Researcher: The target is a bacterial polyketide cyclase/dehydrase/lipid transport protein.

Target sequence: MQREYAPMKSITRSVTIAAPAALVYAFASNPAHLPLWAPQFCPSVEYLDGQWVIESPEGLIDIRFARFNDLGILDHTVTLPCGTQLTNTMRVVGNGAGSEVLFTLFQHEDTPDEAFEDDADLAEDGLDHLRQTVERLLGVDA

Starting binder sequence: SMMDIMEGFYLELKKMNKKEQEELIPEIVKFLKKEAPSDEDARNFYNILSGLTPKQAIIFLILMFE

Predicted starting complex, target first:
């Protein structure tokens, strides 16, 4: 449910990746790859009855990415075991011969400041894992 | 693991010569245009693939449908 009057606090993190944006998009947009770059969030994932389902210590989490697009949009919605839906905003764009990946977090009213800071650190770690994984698989100097 | 499988595909692609790579791309694009869920999806595939080298396009398709 979106607030109309007061914006939430937000944090944006980014990473520069030495690989073409289209290839980073192809890798990151496939939910099957989540354990490869975000293992703390997604230790395992399966495609069951038309849905991607993450098995986590907190229970089953559904995840759905934005429809296939040529804009590098990697927005995704997770449905927590309690039924709450959260959307993360994420995008990959070109940066010369490489790419830039952006991830934006919003602090919901139920999230204490320290927990939000922890979430931002986890997002930064996830972006770094994405960079390392993609550059190892697709890197020009490998 | 998934990482091992992806690295294996990448290594096999590196063994293909340029002619083999170039011959594969048009057939994949033709197939995707026929099988795409919508005209918009087909245009998005075309726009992306036309900006890639043949090697990059093959990798793109493997990553998308792996």
């Amino acid at each position: 449910m979106q607030r109309e009057y007061a914006p939430m606090k937000s944090i944006t993190r980014s990473v520069t990746i030495a690989a073409p944006a289209a290839l980073v998009y192809a890798f990151a947009s496939n939910p099957a790859h989540l354990p490869l770059w975000a293992p703390q969030f997604c230790p395992s994932v399966e495609y069951l009855d038309g849905q991607w389902v993450i098995e986590s210590p907190e229970g089953l989490i559904d995840i759905r990415f934005a429809r296939f697009n040529d804009l590098g949009i990697l927005d995704h919605t997770v449905t927590l075991p309690c039924g709450t839906q959260l959307t993360n905003t994420m995008r990959v764009v070109g940066n010369g011969a490489g790419s830039e990946v952006l991830f934006t977090l919003f602090q919901h009213e139920d999230t204490p400041d320290e927990a939000f800071e922890d979430d931002a650190d986890l997002a930064e770690d996830g972006l770094d894992h994405l960079r390392q994984t993609v550059e190892r698989l697709l890197g020009v100097d490998a | 693991s998934m990482m091992d499988i992806m690295e294996g595909f990448y290594l096999e692609l590196k063994k293909m010569n340029k002619k083999e790579q170039e011959e594969l791309i048009p057939e994949i694009v033709k197939f995707l245009k026929k099988e795409a869920p919508s005209d918009e999806d087909a245009r998005n595939f075309y726009n992306i693939l036309s900006g890639l080298t043949p090697k990059q396009a093959i990798i793109f398709l493997i990553l998308m449908f792996e």

Modeller: Every structure and binding effect here is a computed estimate, untested by experiment.

Researcher: The first step is F60L/M64F, both in the binder's fourth helix. Is binding to the target diminished in this variant?

Modeller: Yes, predicted binding is greatly diminished, so the starting sequence remains the working design. There, binder Phe60 rests against target Ala22, Ala26 and Phe68, and binder Met64 shares the latter two. The variant cannot be placed reliably on the target. Moving the aromatic ring one helical turn may spoil the fit, though either mutation could be responsible.

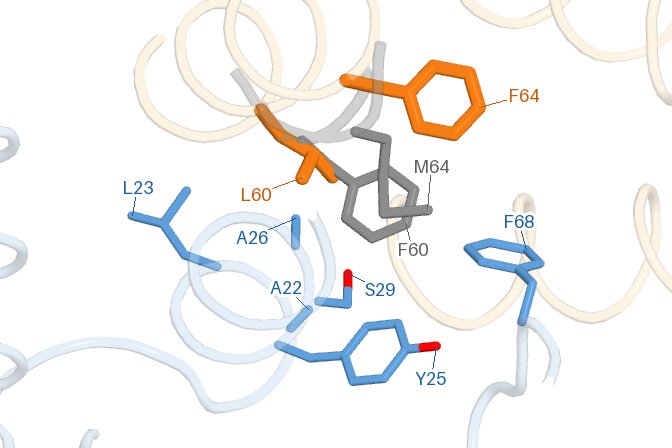
F60L/M64F near target Ala22, Ala26 and Phe68, with old side chains in gray, new ones in orange and target residues in blue. Dashes in these pictures mark polar contacts in a single prediction; the discussion ignores those that don't recur across predictions.

Researcher: If Y10R/I59K were adopted, in the first and fourth helices, would it be worth keeping?

Modeller: No, predicted binding declines sharply, and no dependable arrangement of the complex emerges. In the working design, binder Tyr10 only grazes target Leu137, while binder Ile59 lies against target Leu23. A charged lysine is probably a poor partner for that leucine, but this step alone cannot separate the mutations.

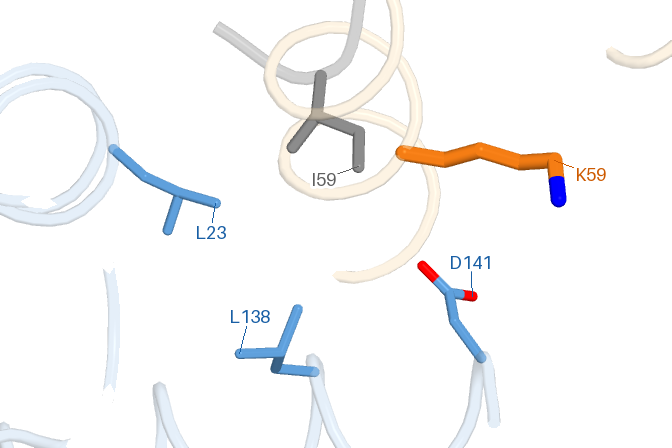
I59K with target Leu23, Leu138 and Asp141.

Researcher: Does N47H/F60L, in the third and fourth helices, make the association less stable?

Modeller: Yes, the modelled association becomes much less stable. The mutations replace binder Asn47, which hydrogen-bonds to target Asp70, and again remove the ring of binder Phe60. The new placement is too uncertain to describe contacts. Suspicion falls on F60L, since it also features in the first step.

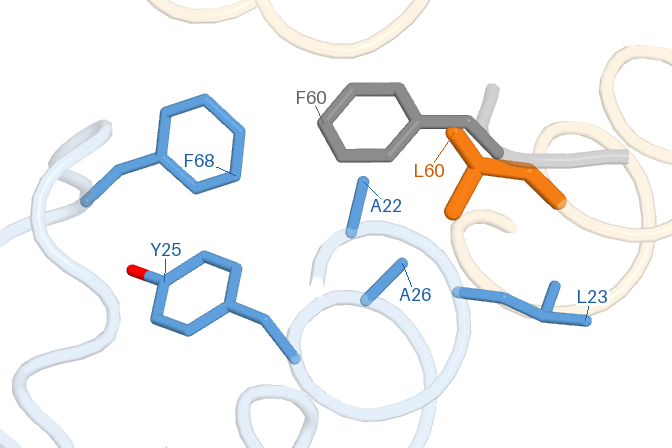
F60L with target Ala22, Leu23, Tyr25, Ala26 and Phe68.

Researcher: Relative to the working design, is N44E/F60E a tighter or a looser binder?

Modeller: Far looser, by prediction, with no trustworthy bound position. Binder Asn44, in the third helix, normally sits along the target loop of Phe68, Asn69 and Asp70. Glutamate there might repel the aspartate, while glutamate at binder position 60 would put a charge against a nonpolar patch. Either could be costly.

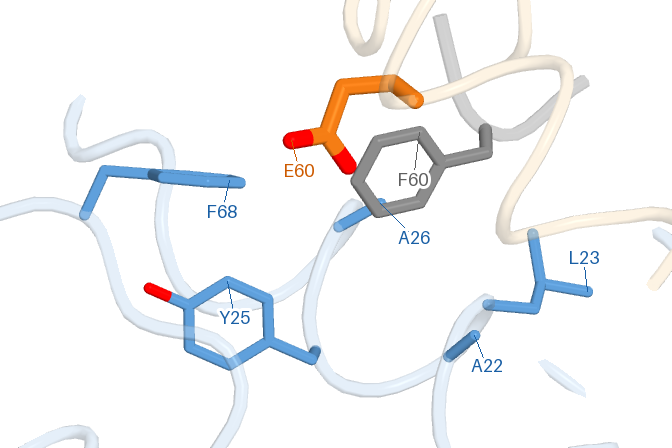
F60E with target Ala22, Leu23, Tyr25, Ala26 and Phe68.

Researcher: Is binding diminished in the N47H/E66H variant?

Modeller: No, predicted binding is essentially undiminished, but without a gain the working design stays. Binder His47 loses the hydrogen bond to target Asp70 and only brushes it. At the binder's tail, His66 is as marginal to target Asn30 and His33 as the glutamate it replaces. The hydrogen bond thus looks dispensable, which further implicates F60L in the N47H/F60L result.

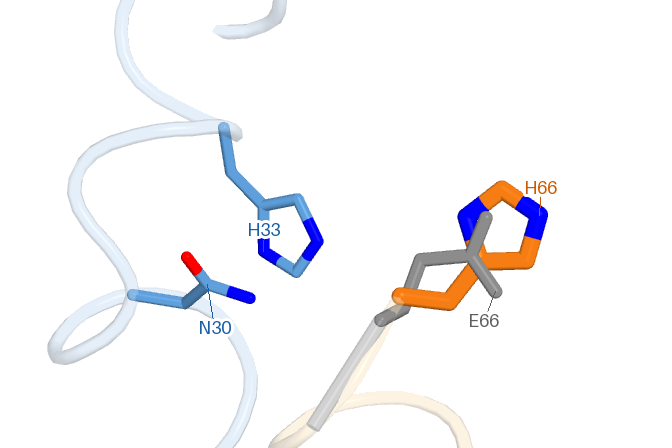
E66H with target Asn30 and His33.

Researcher: Would Y10R on its own be worth keeping for binding purposes?

Modeller: Not especially; computed binding barely changes. Binder Arg10 gives up the tyrosine's faint contact with target Leu137 and finds no lasting partner. Elsewhere, binder Met3 and Met6 lose some packing, while binder Leu63 and Glu66 meet target His33. Since Y10R is tolerated, I59K is the likely cause of the large loss when they are paired.

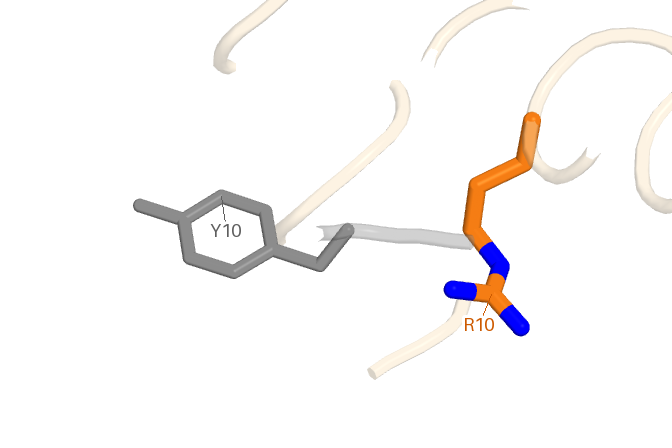
Y10R, with the old binder overlaid on the new pose and no target residue near enough to draw.

Researcher: Does E7S, in the first helix, make the association less stable?

Modeller: No, predicted stability is about the same. Binder Glu7 forms a salt bridge with target Arg136, whereas the short, neutral serine makes no consistent contact. The bridge apparently adds little, perhaps because water competes well for both charges.

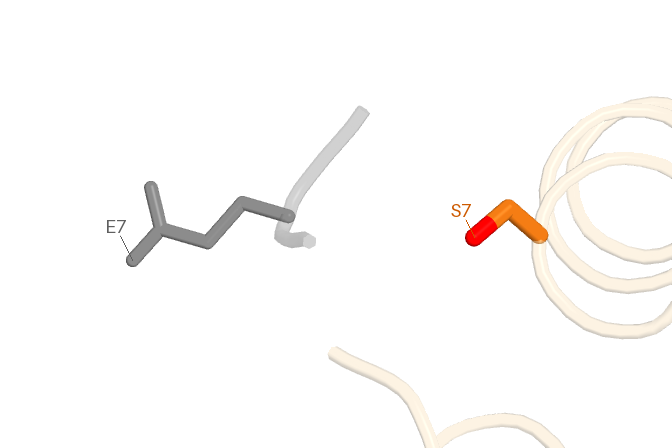
E7S, with the old binder superimposed on the new pose and no target residue within drawing range.

Researcher: Is F45V, in the third helix, tighter or looser than the working design?

Modeller: Looser in the predictions, so it is dropped. Binder Phe45 leans on target Phe68, and valine still reaches that ring. The smaller, branched side chain probably offers less surface and cannot reproduce the fit between two aromatic rings. Some first-helix contacts also disappear, but the same ones vanish in neutral steps.

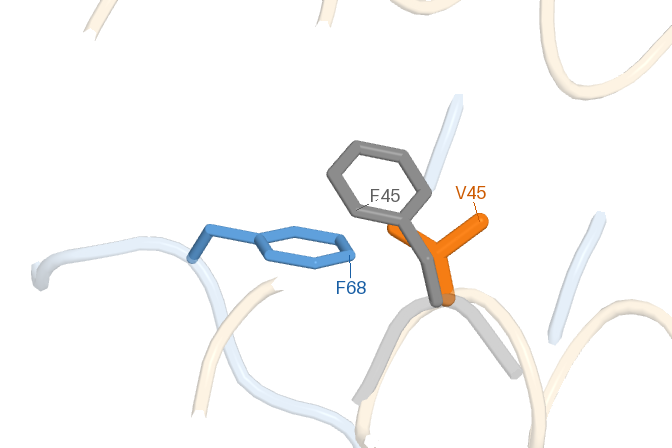
F45V with target Phe68.

Researcher: Is binding diminished with N44S?

Modeller: No, it is predicted to stay about level. Binder Ser44 keeps the asparagine's contacts with target Phe68, Asn69 and Asp70. A smaller polar side chain seems sufficient beside this loop, though it offers no reason to change the working design.

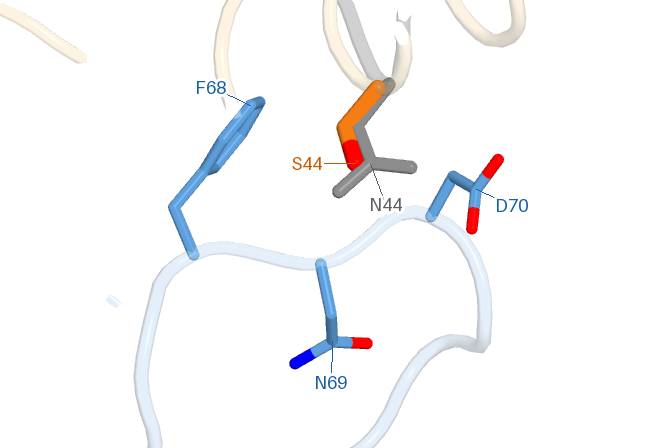
N44S with target Phe68, Asn69 and Asp70.

Researcher: If E66K were adopted, would it be worth keeping?

Modeller: Not especially; expected binding hardly moves. Binder Lys66, like the glutamate, only skims target Asn30 and His33. Small shifts elsewhere, including a backbone hydrogen bond between binder Met64 and target Asn30, bring no net benefit. Tolerance of a charge reversal suggests that this terminal residue contributes little.

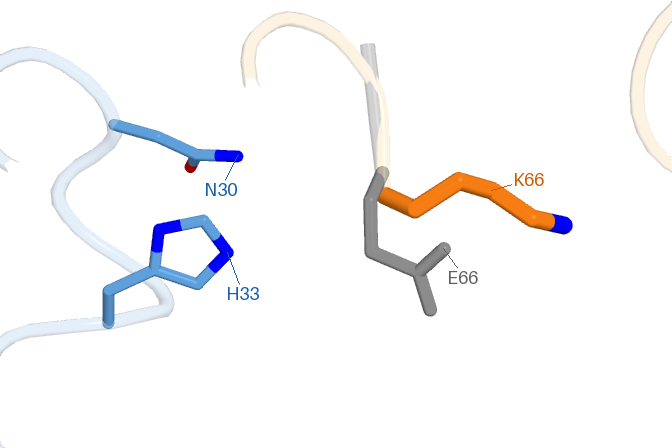
E66K with target Asn30 and His33.

Researcher: Does L63F, in the fourth helix, make the association less stable?

Modeller: No, the predicted association becomes more stable, and L63F enters the working design. Binder Leu63 contacts target Ala26 and Phe27, with a backbone hydrogen bond to target Asn30. Phenylalanine keeps all of this and extends to target Leu23, Leu137 and Leu138, while binder Ile59 also gains contact with that last leucine. The larger ring plausibly fills a hydrophobic space between the target's helices.

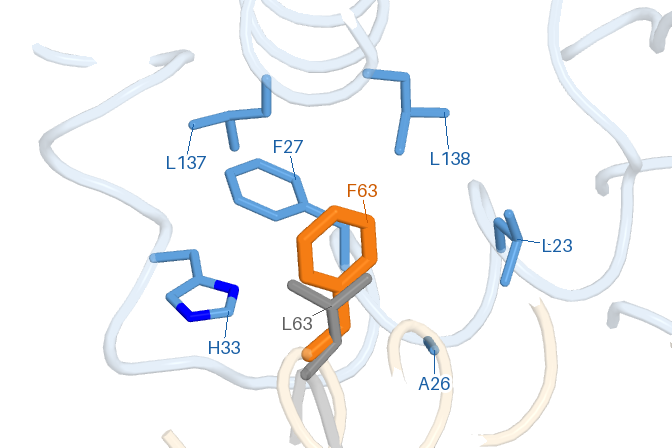
L63F with target Leu23, Ala26, Phe27, His33, Leu137 and Leu138.

Researcher: Relative to this new working design, is N44T tighter or looser?

Modeller: Neither; predicted affinity roughly matches it, and asparagine stays. In this design, binder Asn44 hydrogen-bonds to the backbone of target Phe68. Threonine loses that bond but remains against target Phe68, Asn69 and Asp70, so the bond appears unnecessary.

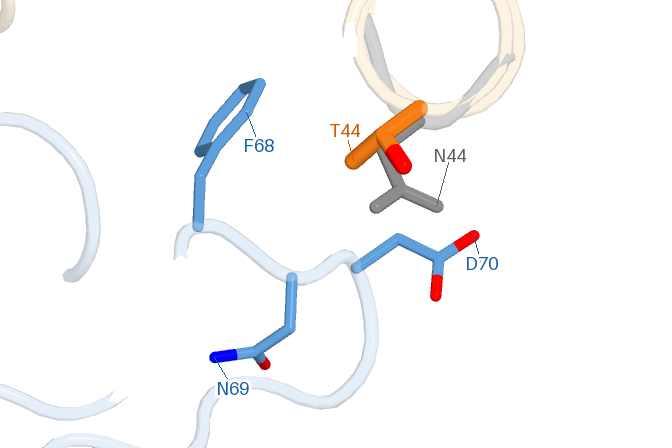
N44T with target Phe68, Asn69 and Asp70.

Researcher: Is binding diminished by E27K/M64L, in the second and fourth helices?

Modeller: Yes, modelled binding is greatly diminished, and both are discarded. Binder position 27 has no persistent target contact with either side chain. Binder Met64, however, nestles against target Ala26 and Phe68 and has a backbone hydrogen bond to target Asn30, whereas leucine only grazes Asn30 and Phe68. Branched leucine may lack methionine's reach and flexibility, although an effect of E27K cannot be excluded.

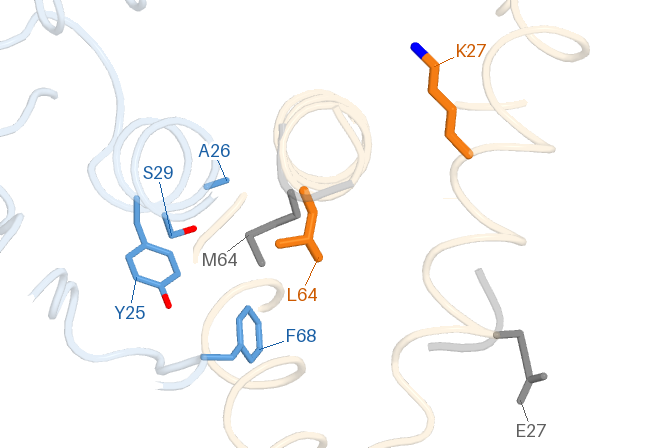
E27K/M64L with target Tyr25, Ala26, Ser29 and Phe68.

Researcher: Would F45I be worth adopting?

Modeller: No, predicted binding declines with it. Binder Ile45 still meets target Phe68, as phenylalanine does. With both valine and isoleucine falling short, hydrophobicity alone seems insufficient here, and the broad, flat ring is probably the better match.

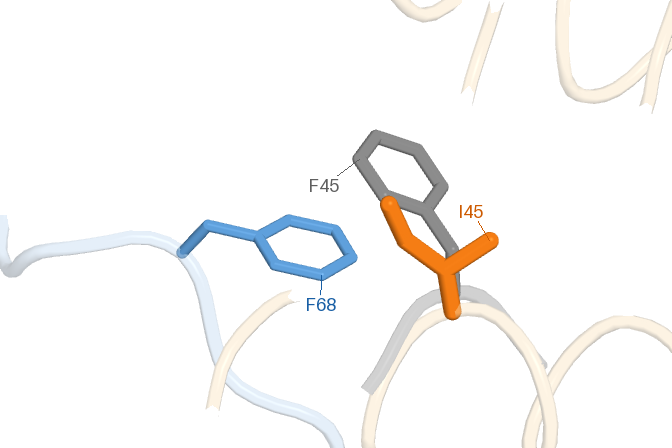
F45I with target Phe68.

Researcher: Does Q56A/F63I, both in the fourth helix, make the association less stable?

Modeller: No, it is predicted to become much more stable, and this becomes the working design. Binder Gln56 lies against target Leu23, which alanine scarcely reaches. Binder Ile63 retains target Ala26 and Phe27 but loses the leucine contacts and the backbone hydrogen bond. Meanwhile, binder Phe60 gains target Leu23 and loses target Phe68. These changes are mostly losses and do not explain the improvement.

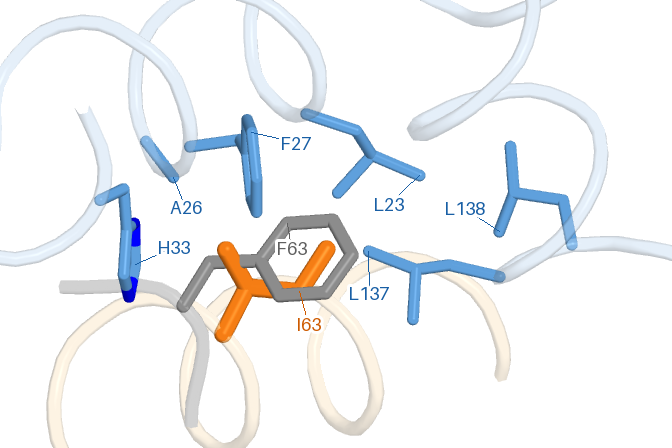
F63I with target Leu23, Ala26, Phe27, His33, Leu137 and Leu138.

Researcher: Is the A56Q variant tighter or looser than that working design?

Modeller: Far looser, as computed, so alanine stays. The restored binder Gln56 now contacts target Pro20, and binder Met3 loses a contact with target Phe68. This step isolates position 56, where alanine is strongly preferred in this background. Glutamine may crowd the edge of the site, or alanine may better support the helix, but the contacts do not settle it.

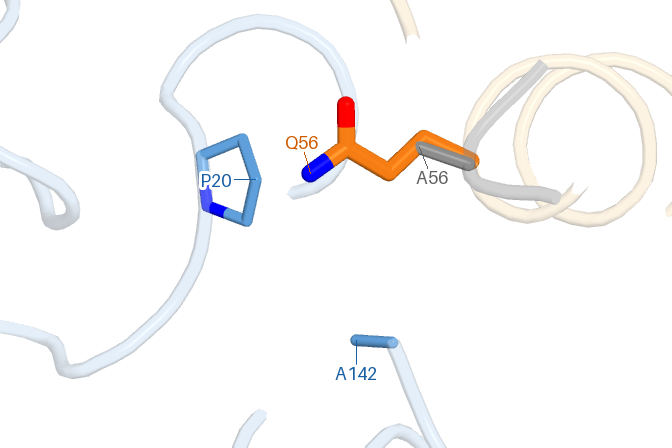
A56Q with target Pro20 and Ala142.

Researcher: Is binding diminished in the S38K/I63F variant?

Modeller: No; predicted binding is enhanced, and both mutations are carried forward. Binder position 38 lies in a loop, without a regular target partner before or after. Binder Phe63 regains target Leu23, Leu137 and Leu138 and the backbone hydrogen bond to target Asn30, while binder Phe60 recovers target Phe68. The ring is the likelier contributor, given the L63F result, though S38K is not tested separately.

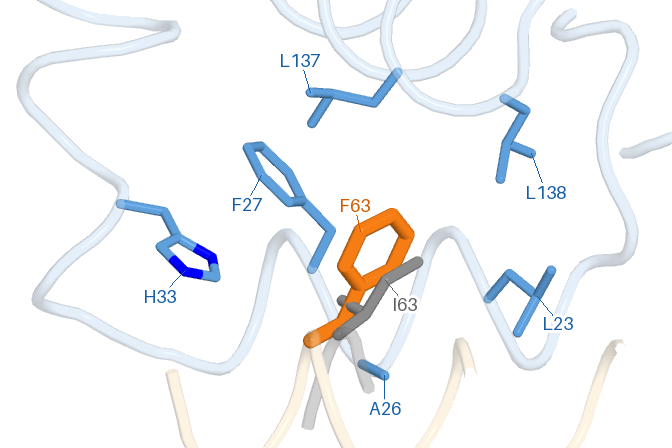
I63F with target Leu23, Ala26, Phe27, His33, Leu137 and Leu138.

Researcher: If N47Y/I48W were adopted in the third helix, would it be worth keeping?

Modeller: Not especially; modelled binding barely changes. Binder Ile48 touches target Phe68 and Asp70. Tryptophan adds target Ala21, Ala22, Tyr25 and Gly72, plus a hydrogen bond to the backbone of target Asn69. However, binder Tyr47 meets target Asp70 without asparagine's hydrogen bond, and binder Phe60 and Phe63 lose target Phe68 and Leu138, respectively. The gains and losses may cancel.

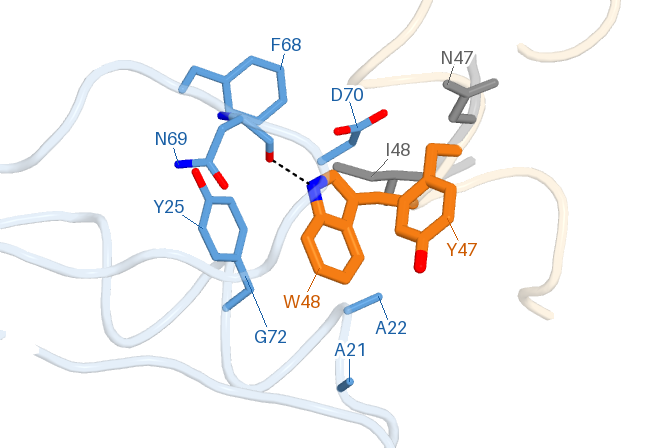
N47Y/I48W with target Ala21, Ala22, Tyr25, Phe68, Asn69, Asp70 and Gly72.

Researcher: Does D41F/E66L, in the third helix and the tail, make the association less stable?

Modeller: No, computed stability is about the same, and the working design stands. Binder Phe41 trades aspartate's salt bridge with target Arg67 for packing against that residue, and still touches target Phe68. Binder Leu66 makes backbone hydrogen bonds to target Asn30 and His33, while binder Phe63 loses target Leu138. This looks like an exchange of comparable interactions.

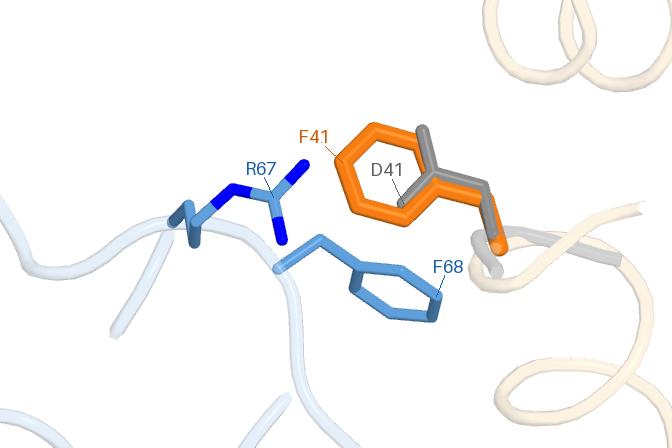
D41F with target Arg67 and Phe68.

Researcher: Which design ranks best overall?

Modeller: The one carrying S38K/Q56A/L63F relative to the start. It is predicted to bind far better than the starting design, and its interface is modelled with confidence.

Final sequence: SMMDIMEGFYLELKKMNKKEQEELIPEIVKFLKKEAPKDEDARNFYNILSGLTPKAAIIFLIFMFE

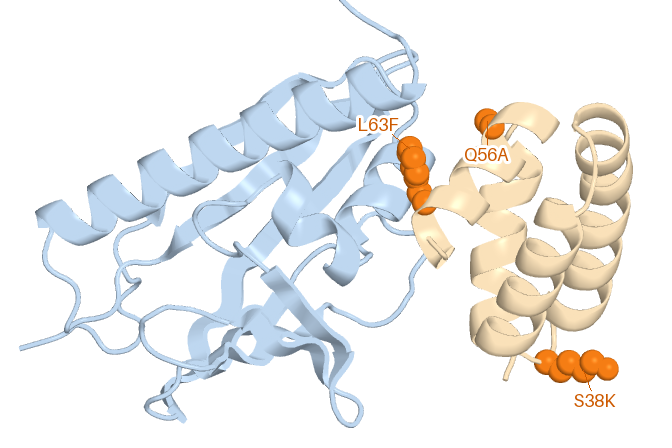
The whole final complex, with the target in pale blue, the binder in pale orange and the S38K/Q56A/L63F side chains as orange spheres.

Researcher: What does this target want from a binder?

Modeller: The predictions favor a hydrophobic face on the binder's fourth helix. Phenylalanine at 63 spans target Leu23, Ala26, Phe27, Leu137 and Leu138. Binder Phe60 and Met64 cover target Ala26 and Phe68, and binder Ile59 meets the nearby leucines. At binder position 56, small alanine is much preferred to glutamine. On the third helix, binder Phe45 suits target Phe68 better than valine or isoleucine does, while binder Ile48 and a small polar residue at 44 line the same target loop.

The predictions argue against charge at binder positions 59 and 60, leucine at 60, and leucine or phenylalanine at 64, although that evidence comes from paired mutations. Binder positions 7, 10, 41, 47, 48 and 66 accept substitutions without a clear gain, even when contacts are added. Well-fitted nonpolar side chains against the target's helices and its Phe68 appear to matter more than any of the salt bridges or side-chain hydrogen bonds varied here.